# Designing a minibinder against arabinose 5-phosphate isomerase KdsD

The target is arabinose 5-phosphate isomerase KdsD from Gammaproteobacteria, and the sequence used may represent a single domain.

Target sequence: MLLRVSDLMHQGDRLPRVASGSPLRDALLEITRQGLGFTCVVDPDDRLVGVYTDGDLRRTLDQHADLSGLKVDDVMTAPGKRISPDTLAAEAVRIMEDNRITALAVVDDEGHPVGALHMHDLLASGVI

Starting binder: PSENLTPEEKEREFIRRLTKALAEVIPEIAEELRAQGKEVTDEELDEVLNEAVRYVKEHFGEPEEVEKAMEEFKRRRQ

Modelled complex:
Amino acid sequence: MLLRVSDLMHQGDRLPRVASGSPLRDALLEITRQGLGFTCVVDPDDRLVGVYTDGDLRRTLDQHADLSGLKVDDVMTAPGKRISPDTLAAEAVRIMEDNRITALAVVDDEGHPVGALHMHDLLASGVI
Amino acid sequence: PSENLTPEEKEREFIRRLTKALAEVIPEIAEELRAQGKEVTDEELDEVLNEAVRYVKEHFGEPEEVEKAMEEFKRRRQ
Repeated sequence: MLLRVSDLMHQGDRLPRVASGSPLRDALLEITRQGLGFTCVVDPDDRLVGVYTDGDLRRTLDQHADLSGLKVDDVMTAPGKRISPDTLAAEAVRIMEDNRITALAVVDDEGHPVGALHMHDLLASGVI
Repeated sequence: PSENLTPEEKEREFIRRLTKALAEVIPEIAEELRAQGKEVTDEELDEVLNEAVRYVKEHFGEPEEVEKAMEEFKRRRQ
């Protein structure tokens, strides 16, 4: 049986997200609350405009001596890697490996985040 | 411990611990300010973030030192 991203993804209250324009500290809170190492960044229409990850935090600390006034948009990865819920789980693994990332935003045809997928979810499912 | 990790693994573990520690200290300080009757502003929370980062940067790349540095930061604020 071929698993799709929609079979494994975190959704609903488990979808990490913050609004575009949010202070950086709010992204850190959301990343930690959800435990997936990243958060989606969404515009007022709930469309994905970027992602903020643990790796982005490292770069932020290297590039900014003072974090005051930073918005997540100033330091996020944009547009950010994203996949469809219909994507096969094996293809999601390849995307993560090729881009050296451990989590992906899942978006619908209109660009709205509908899920989050972590490499641990793929391991737990037996896909890899 | 960290002496068995590659430099890349140390970096990932440091950042993971730092992210968690920063996320935890922000609401703790906000509650302290409220208990003192102070207004909790975005500027004050950003300054807490900056101060916490400065303390942890002295231990950059040393994952096991993150929690110790954060506890020292919190102690010195008391």

All structures and changes in binding described here are computational predictions, not experimental observations.

## 1. E11K + I15V + T19N + L49V

The modelled interaction gets much weaker with E11K + I15V + T19N + L49V, so the starting design remains the reference. On the binder's first helix, Glu11 forms a salt bridge with target Arg58, whereas Lys11 pairs with target Asp62. Val15 keeps the packing that Ile15 has against the target's Asp54, Leu57 and Arg58. Asn19 gives up the threonine's hydrogen bond to target Asp54 and bonds to target Thr32 and the Leu28 backbone.

On the second helix, shortening Leu49 to valine trades contact with target Leu67 for contact with target Arg25. Binder Asp46 also lets go of the target loop at Ser68 and Gly69. The loss cannot be assigned to any one substitution.

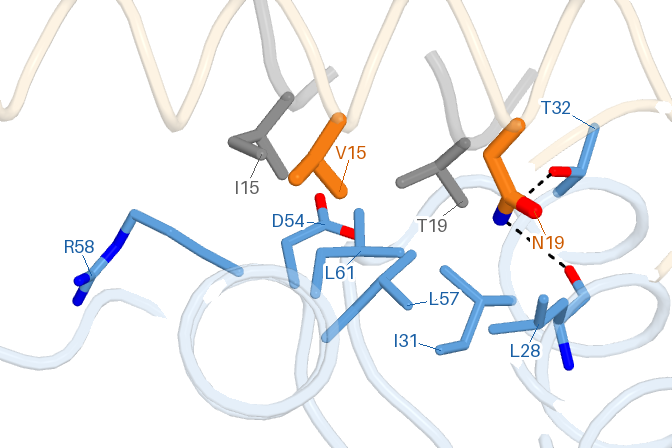
I15V and T19N, with old side chains in gray, new ones in orange and target residues, including Leu28, Thr32, Asp54 and Arg58, in blue. These views use one predicted model apiece and draw its polar contacts as dashes; a bond that most other predictions lack is treated as absent in the text.

## 2. P27V

P27V is predicted to stabilize the complex, and this variant becomes the reference. Position 27 lies in the binder's first helix, where proline and valine alike only graze target Leu29. Elsewhere, binder Thr19 now packs against target Asp54 and binder Leu49 against target Leu28, while the binder's Glu11 and Asn50 lose some packing.

The direct contact does not explain the gain. Proline lacks the amide hydrogen needed for a helical hydrogen bond, so replacing it may let the helix sit better against the target.

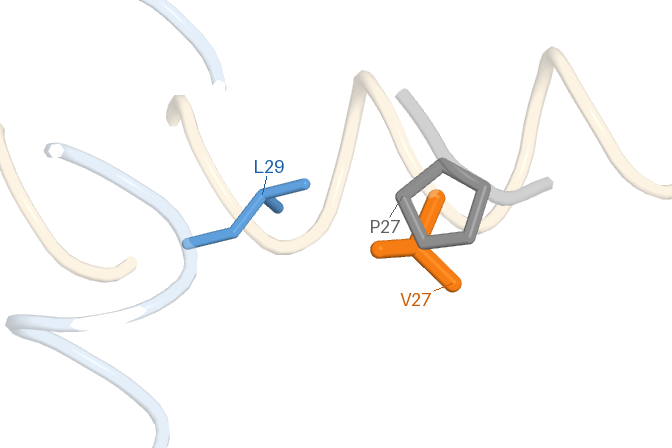
P27V beside target Leu29.

## 3. V53Y

Computed binding goes down with V53Y, and the P27V reference stays. Val53, on the binder's second helix, packs against target Leu61. Tyrosine preserves that packing and adds a hydrogen bond to the Leu61 backbone, but the extra bond brings no net benefit. A compact side chain may simply fit here better than an aromatic ring, though the contacts reveal no clear cause.

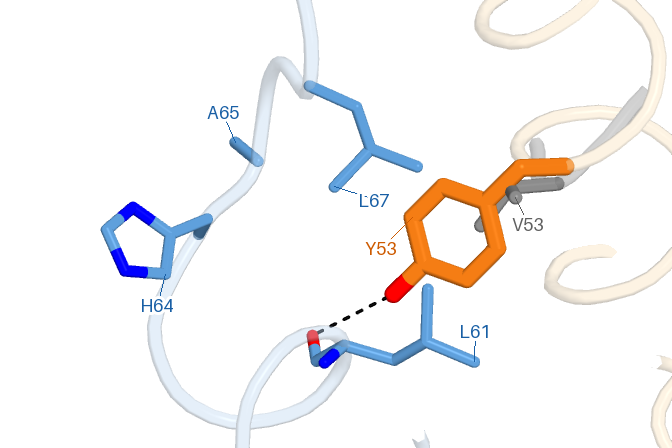
V53Y with target Leu61, His64, Ala65 and Leu67.

## 4. F14W + R16M + T19F + E65T

Together, F14W + R16M + T19F + E65T are predicted to destabilize the complex greatly, and none is kept. The first-helix substitutions all add contact. Trp14 rests on target Leu61, where Phe14 only brushes target Arg58, and Met16 reaches target Gly37, where Arg16 only skims target Asp54. Phe19 retains the threonine's packing on the target's Ile31, Asp54 and Leu57, extends to Leu28 and makes a backbone hydrogen bond to Thr32. Position 65, on the binder's third helix, has no lasting target contact with either side chain.

Meanwhile, binder Ala23 loses target Leu29, and binder Asp46 loses target Ser68 and Gly69. The added bulk may shift the binder away from these contacts, but no individual substitution can be blamed.

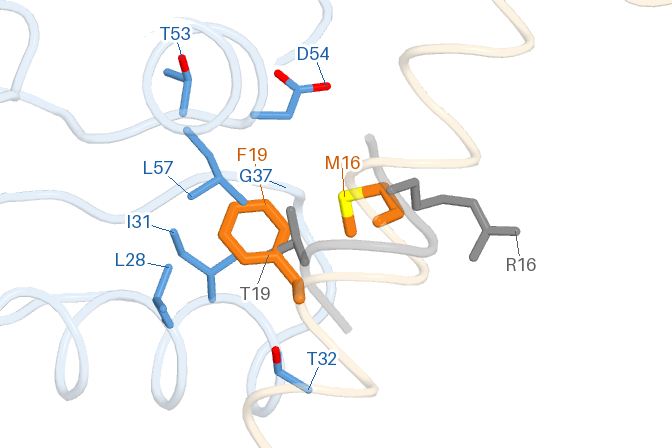
T19F and R16M among target residues including Leu28, Ile31, Gly37, Asp54 and Leu57.

## 5. F14M

F14M leaves computed binding essentially unchanged, and the reference is retained. Phe14 on the binder's first helix makes only glancing contact with target Arg58, and methionine makes no steady contact at all. The ring therefore seems to contribute little to the interface. Binder Thr19 exchanges packing on target Asp54 for a hydrogen bond, and binder Ile26 gains packing on target Arg25 and Leu29, so such small rearrangements need not change the outcome.

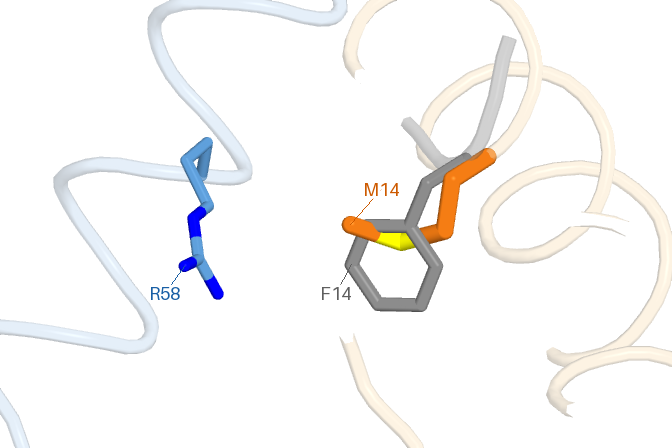
F14M near target Arg58.

## 6. L18Y

With L18Y, the modelled interaction becomes far weaker, and the variant is set aside. Leu18 on the binder's first helix lies just within reach of target Leu61, and tyrosine packs against it more fully. However, binder Asn50 loses its hydrogen bond to target Asp66, and binder Thr19 its packing on target Asp54. A large ring with a polar tip may disturb how the binder's helices fit together, although the target contacts alone do not account for so large a drop.

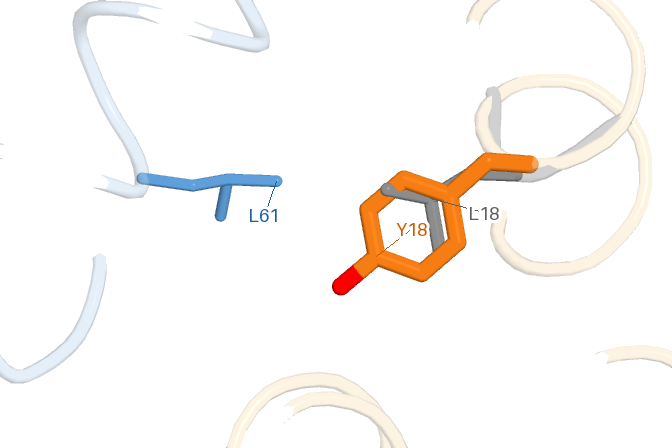
L18Y next to target Leu61.

## 7. E11R

E11R is predicted to destabilize the complex and is not carried forward. Binder Glu11 forms a salt bridge with target Arg58, and arginine replaces that attraction with a like charge at close range. New contacts between binder Lys57 and target Leu61 do not compensate. The charge reversal is the likely cause, and it suggests that losing the same bridge contributes to the decline in variant 1, which has lysine here.

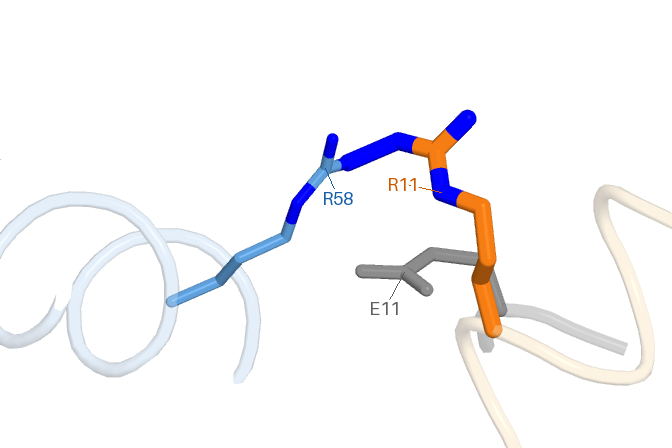
E11R facing target Arg58.

## 8. E8D + D42E + L49I + V53F

Computed binding falls sharply for E8D + D42E + L49I + V53F, leaving the reference in place. Either acid at binder position 8 is only marginally in touch with target Arg100. On the second helix, Glu42 preserves the packing and salt bridge that Asp42 makes with target Arg25. Ile49, however, only grazes target Leu67, whereas leucine packs on both Leu28 and Leu67. Phe53 spreads beyond the valine's partner, target Leu61, onto the loop residues Ala65, Asp66 and Leu67.

Further along that target loop, Ser68 and Gly69 lose contact with binder Asp46. The ring at 53 and the branching at 49 are plausible contributors, in keeping with variants 3 and 1, but their effects are not separated here.

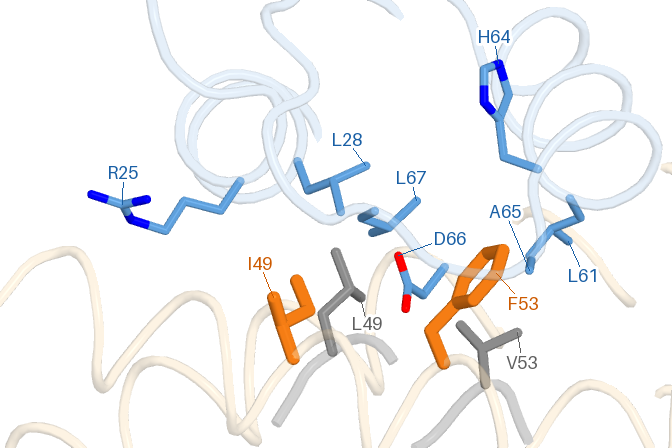
V53F and L49I with target residues including Leu28, Leu61, Ala65, Asp66 and Leu67.

## 9. D46E

D46E makes the modelled interaction much weaker, and the reference keeps its aspartate. From the binder's second helix, Asp46 links two parts of the target: it forms a salt bridge with helical Arg25 while packing on Ser68 and hydrogen bonding to the Gly69 backbone in the loop. Glutamate holds the loop contacts but loses the salt bridge. Binder Leu45 also comes off target Arg25, and binder Asn50 loses its hydrogen bond to target Asp66.

The charge is the same, so the likely problem is geometry. One extra methylene appears to stop the carboxylate from serving both sites.

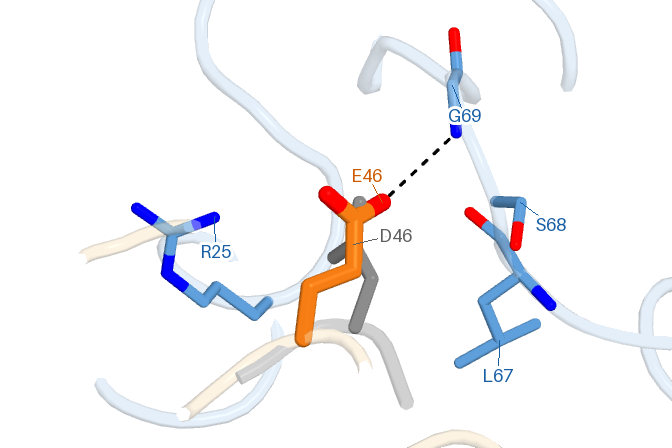
D46E with target Arg25, Leu67, Ser68 and Gly69.

## 10. L22N

A large drop in computed binding follows L22N, which is discarded. In the reference, Leu22 on the binder's first helix lightly touches target Leu28 and Leu57. The variant yields no reliable binding arrangement, so its contacts cannot be interpreted. Leucine may complete a hydrophobic cluster between the binder's core and the target, where a polar amide would be costly to bury.

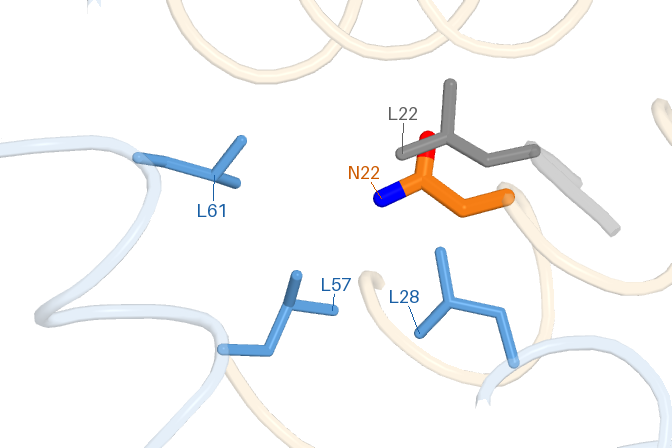
L22N with target Leu28, Leu57 and Leu61.

## 11. A23V

A23V is predicted to destabilize the complex severely, so alanine stays. Ala23 on the binder's first helix packs against target Leu29 and Thr32, and valine adds Leu28. On the second helix, though, binder Leu49 loses target Leu28 and binder Asp46 loses the Ser68 and Gly69 contacts. The space probably suits only a very small side chain, with valine acting as a wedge. Its branching also makes it less favorable than alanine in a helix.

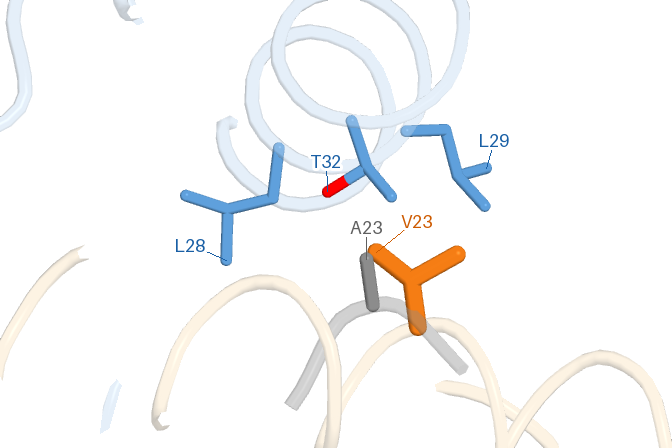
A23V against target Leu28, Leu29 and Thr32.

## 12. E8Q + E11I + L22F + D46N

The modelled interaction gets far weaker under E8Q + E11I + L22F + D46N, and the reference is unchanged. Binder Gln8 loses the glutamate's faint contact with target Arg100, and Ile11 cannot form the salt bridge to target Arg58. Phe22 only brushes target Leu28 and drops the leucine's light contact with Leu57. Asn46 reduces the salt bridge with target Arg25 to a hydrogen bond and leaves Ser68 and Gly69.

Removing acids that face target arginines is a likely cost, as variants 7 and 9 also suggest, but each substitution's share is unknown.

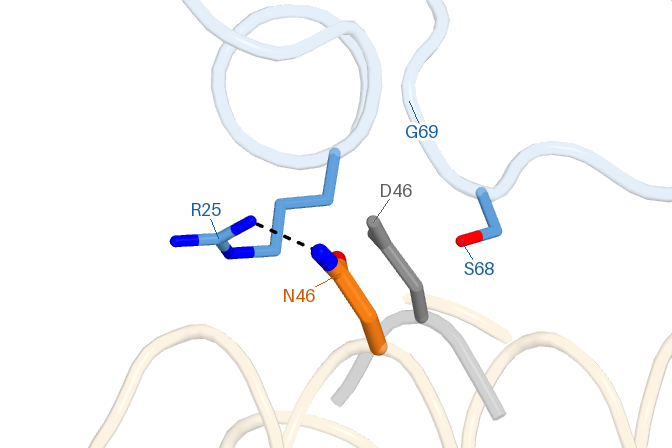
D46N with target Arg25, Ser68 and Gly69.

## 13. T19R

Computed binding goes up with T19R, which joins P27V in the new reference. Thr19 on the binder's first helix packs against the target's Ile31, Asp54 and Leu57. Arginine keeps Ile31 and Leu57, extends the packing to Leu28 and Thr32, hydrogen bonds to Thr32 and forms a salt bridge with Asp54. Binder Leu49 gives up its contact with target Leu28.

Arginine seems to match this mixed surface, laying its aliphatic stem along the hydrophobic residues while its charged tip meets the acid. Neither Asn19 nor Phe19 can supply that combination, although both appear only alongside other substitutions.

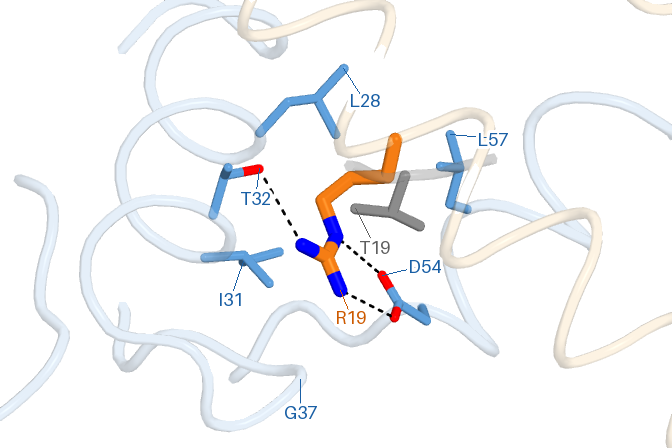
T19R among target Leu28, Ile31, Thr32, Gly37, Asp54 and Leu57.

## 14. T6S

T6S makes no appreciable difference to the modelled interaction, so the reference keeps threonine. The residue sits in the loop before the binder's first helix, and neither side chain has a steady target contact. A conservative exchange away from the interface appears to be tolerated.

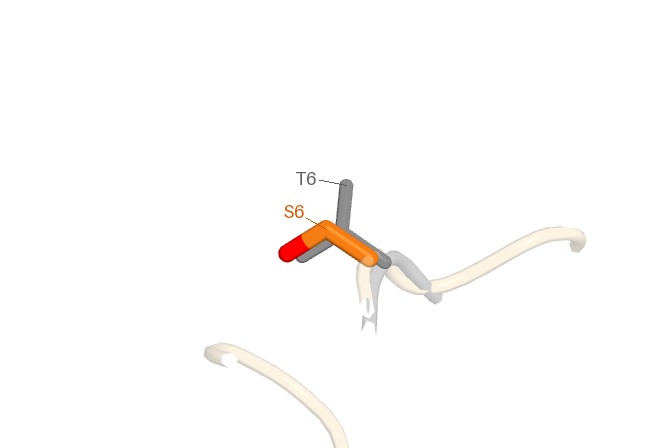
T6S, with no target residue near enough to be shown.

## 15. V48A

Computed binding goes down with V48A, and the variant is not adopted. Neither valine nor alanine at this position on the binder's second helix has a lasting target contact. The only change at the interface is a new salt bridge between binder Glu8 and target Arg100, which does not explain a decline. Valine may support the binder's own packing and thereby help position the interface residues.

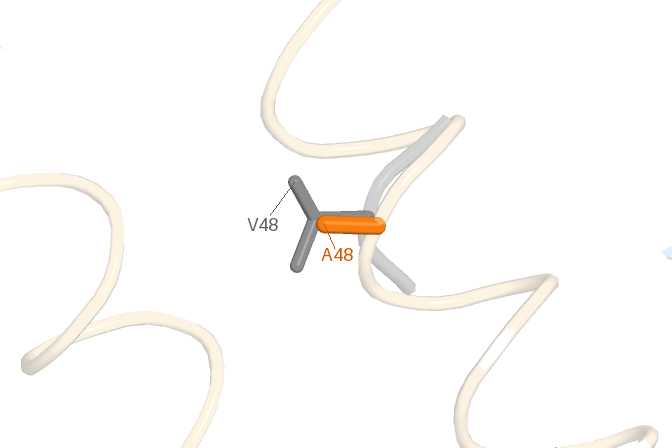
V48A, with no target residue close enough to be drawn.

## 16. S2V + K10R + V27E + F60G

The combination S2V + K10R + V27E + F60G is predicted to stabilize the complex and becomes the reference. Binder positions 2 and 60 lie in loops and position 10 in the first helix, and none has a steady target contact before or after. Glu27 packs against target Leu29, which Val27 only grazes, presumably using the methylene groups of its side chain. Binder Glu11 also comes near the like charge of target Asp62.

Glu27 provides the only new packing on the target, but the other substitutions could act through the binder's fold, so the credit belongs to the set.

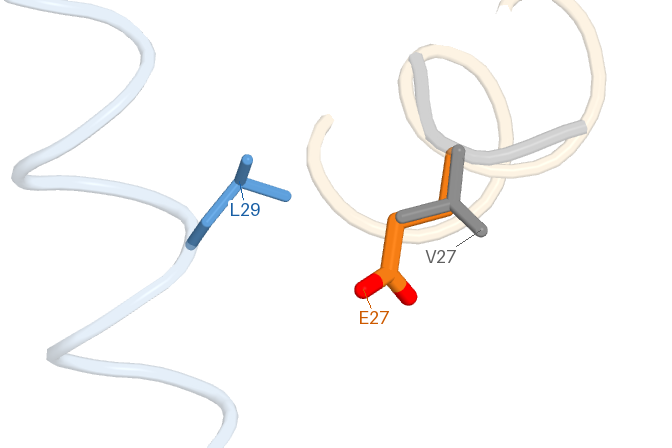
V27E beside target Leu29.

## The resulting design

Variant 16 is the best design overall, carrying S2V + K10R + T19R + P27E + F60G relative to the start. Its computed binding is far stronger than that of the starting design, and its interface is predicted with confidence.

Final binder: PVENLTPEEREREFIRRLRKALAEVIEEIAEELRAQGKEVTDEELDEVLNEAVRYVKEHGGEPEEVEKAMEEFKRRRQ

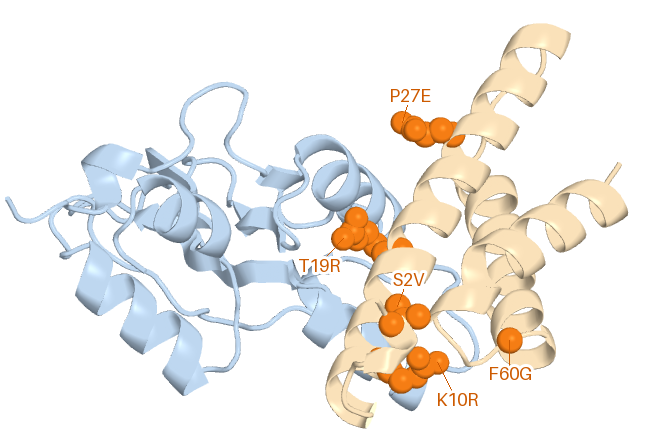
The final complex, with the target in pale blue, the binder in pale orange and side chains that differ from the start as orange spheres.

## What the target wants from a binder

On the binder's first helix, the predictions favor arginine at 19, covering the target's Leu28, Ile31, Thr32 and Leu57 while pairing with Asp54. Ile15 packs on target Asp54, Leu57 and Arg58, and Glu11 is preferred to a positive residue beside Arg58. Position 23 is best kept as alanine against target Leu29 and Thr32. Binder Ile26 and Glu27 also cover Leu29, and valine is favored over proline at 27.

On the second helix, binder Asp42, Leu45 and Asp46 gather around target Arg25. Position 46 favors aspartate specifically, which also reaches target Ser68 and Gly69. Binder Asn50 hydrogen bonds along the target's Asp66 to Ser68 stretch, while Leu49 and Val53 supply aliphatic packing on target Leu67 and Leu61, respectively.

The predictions argue against tyrosine at binder positions 18 and 53, a polar replacement for Leu22, extra bulk at 23 and trimming Val48, even though the last lies outside the interface. Added contacts alone are a poor guide: larger side chains often touch more of the target while computed binding falls, in several cases as binder Asp46 loses its hold on the target loop.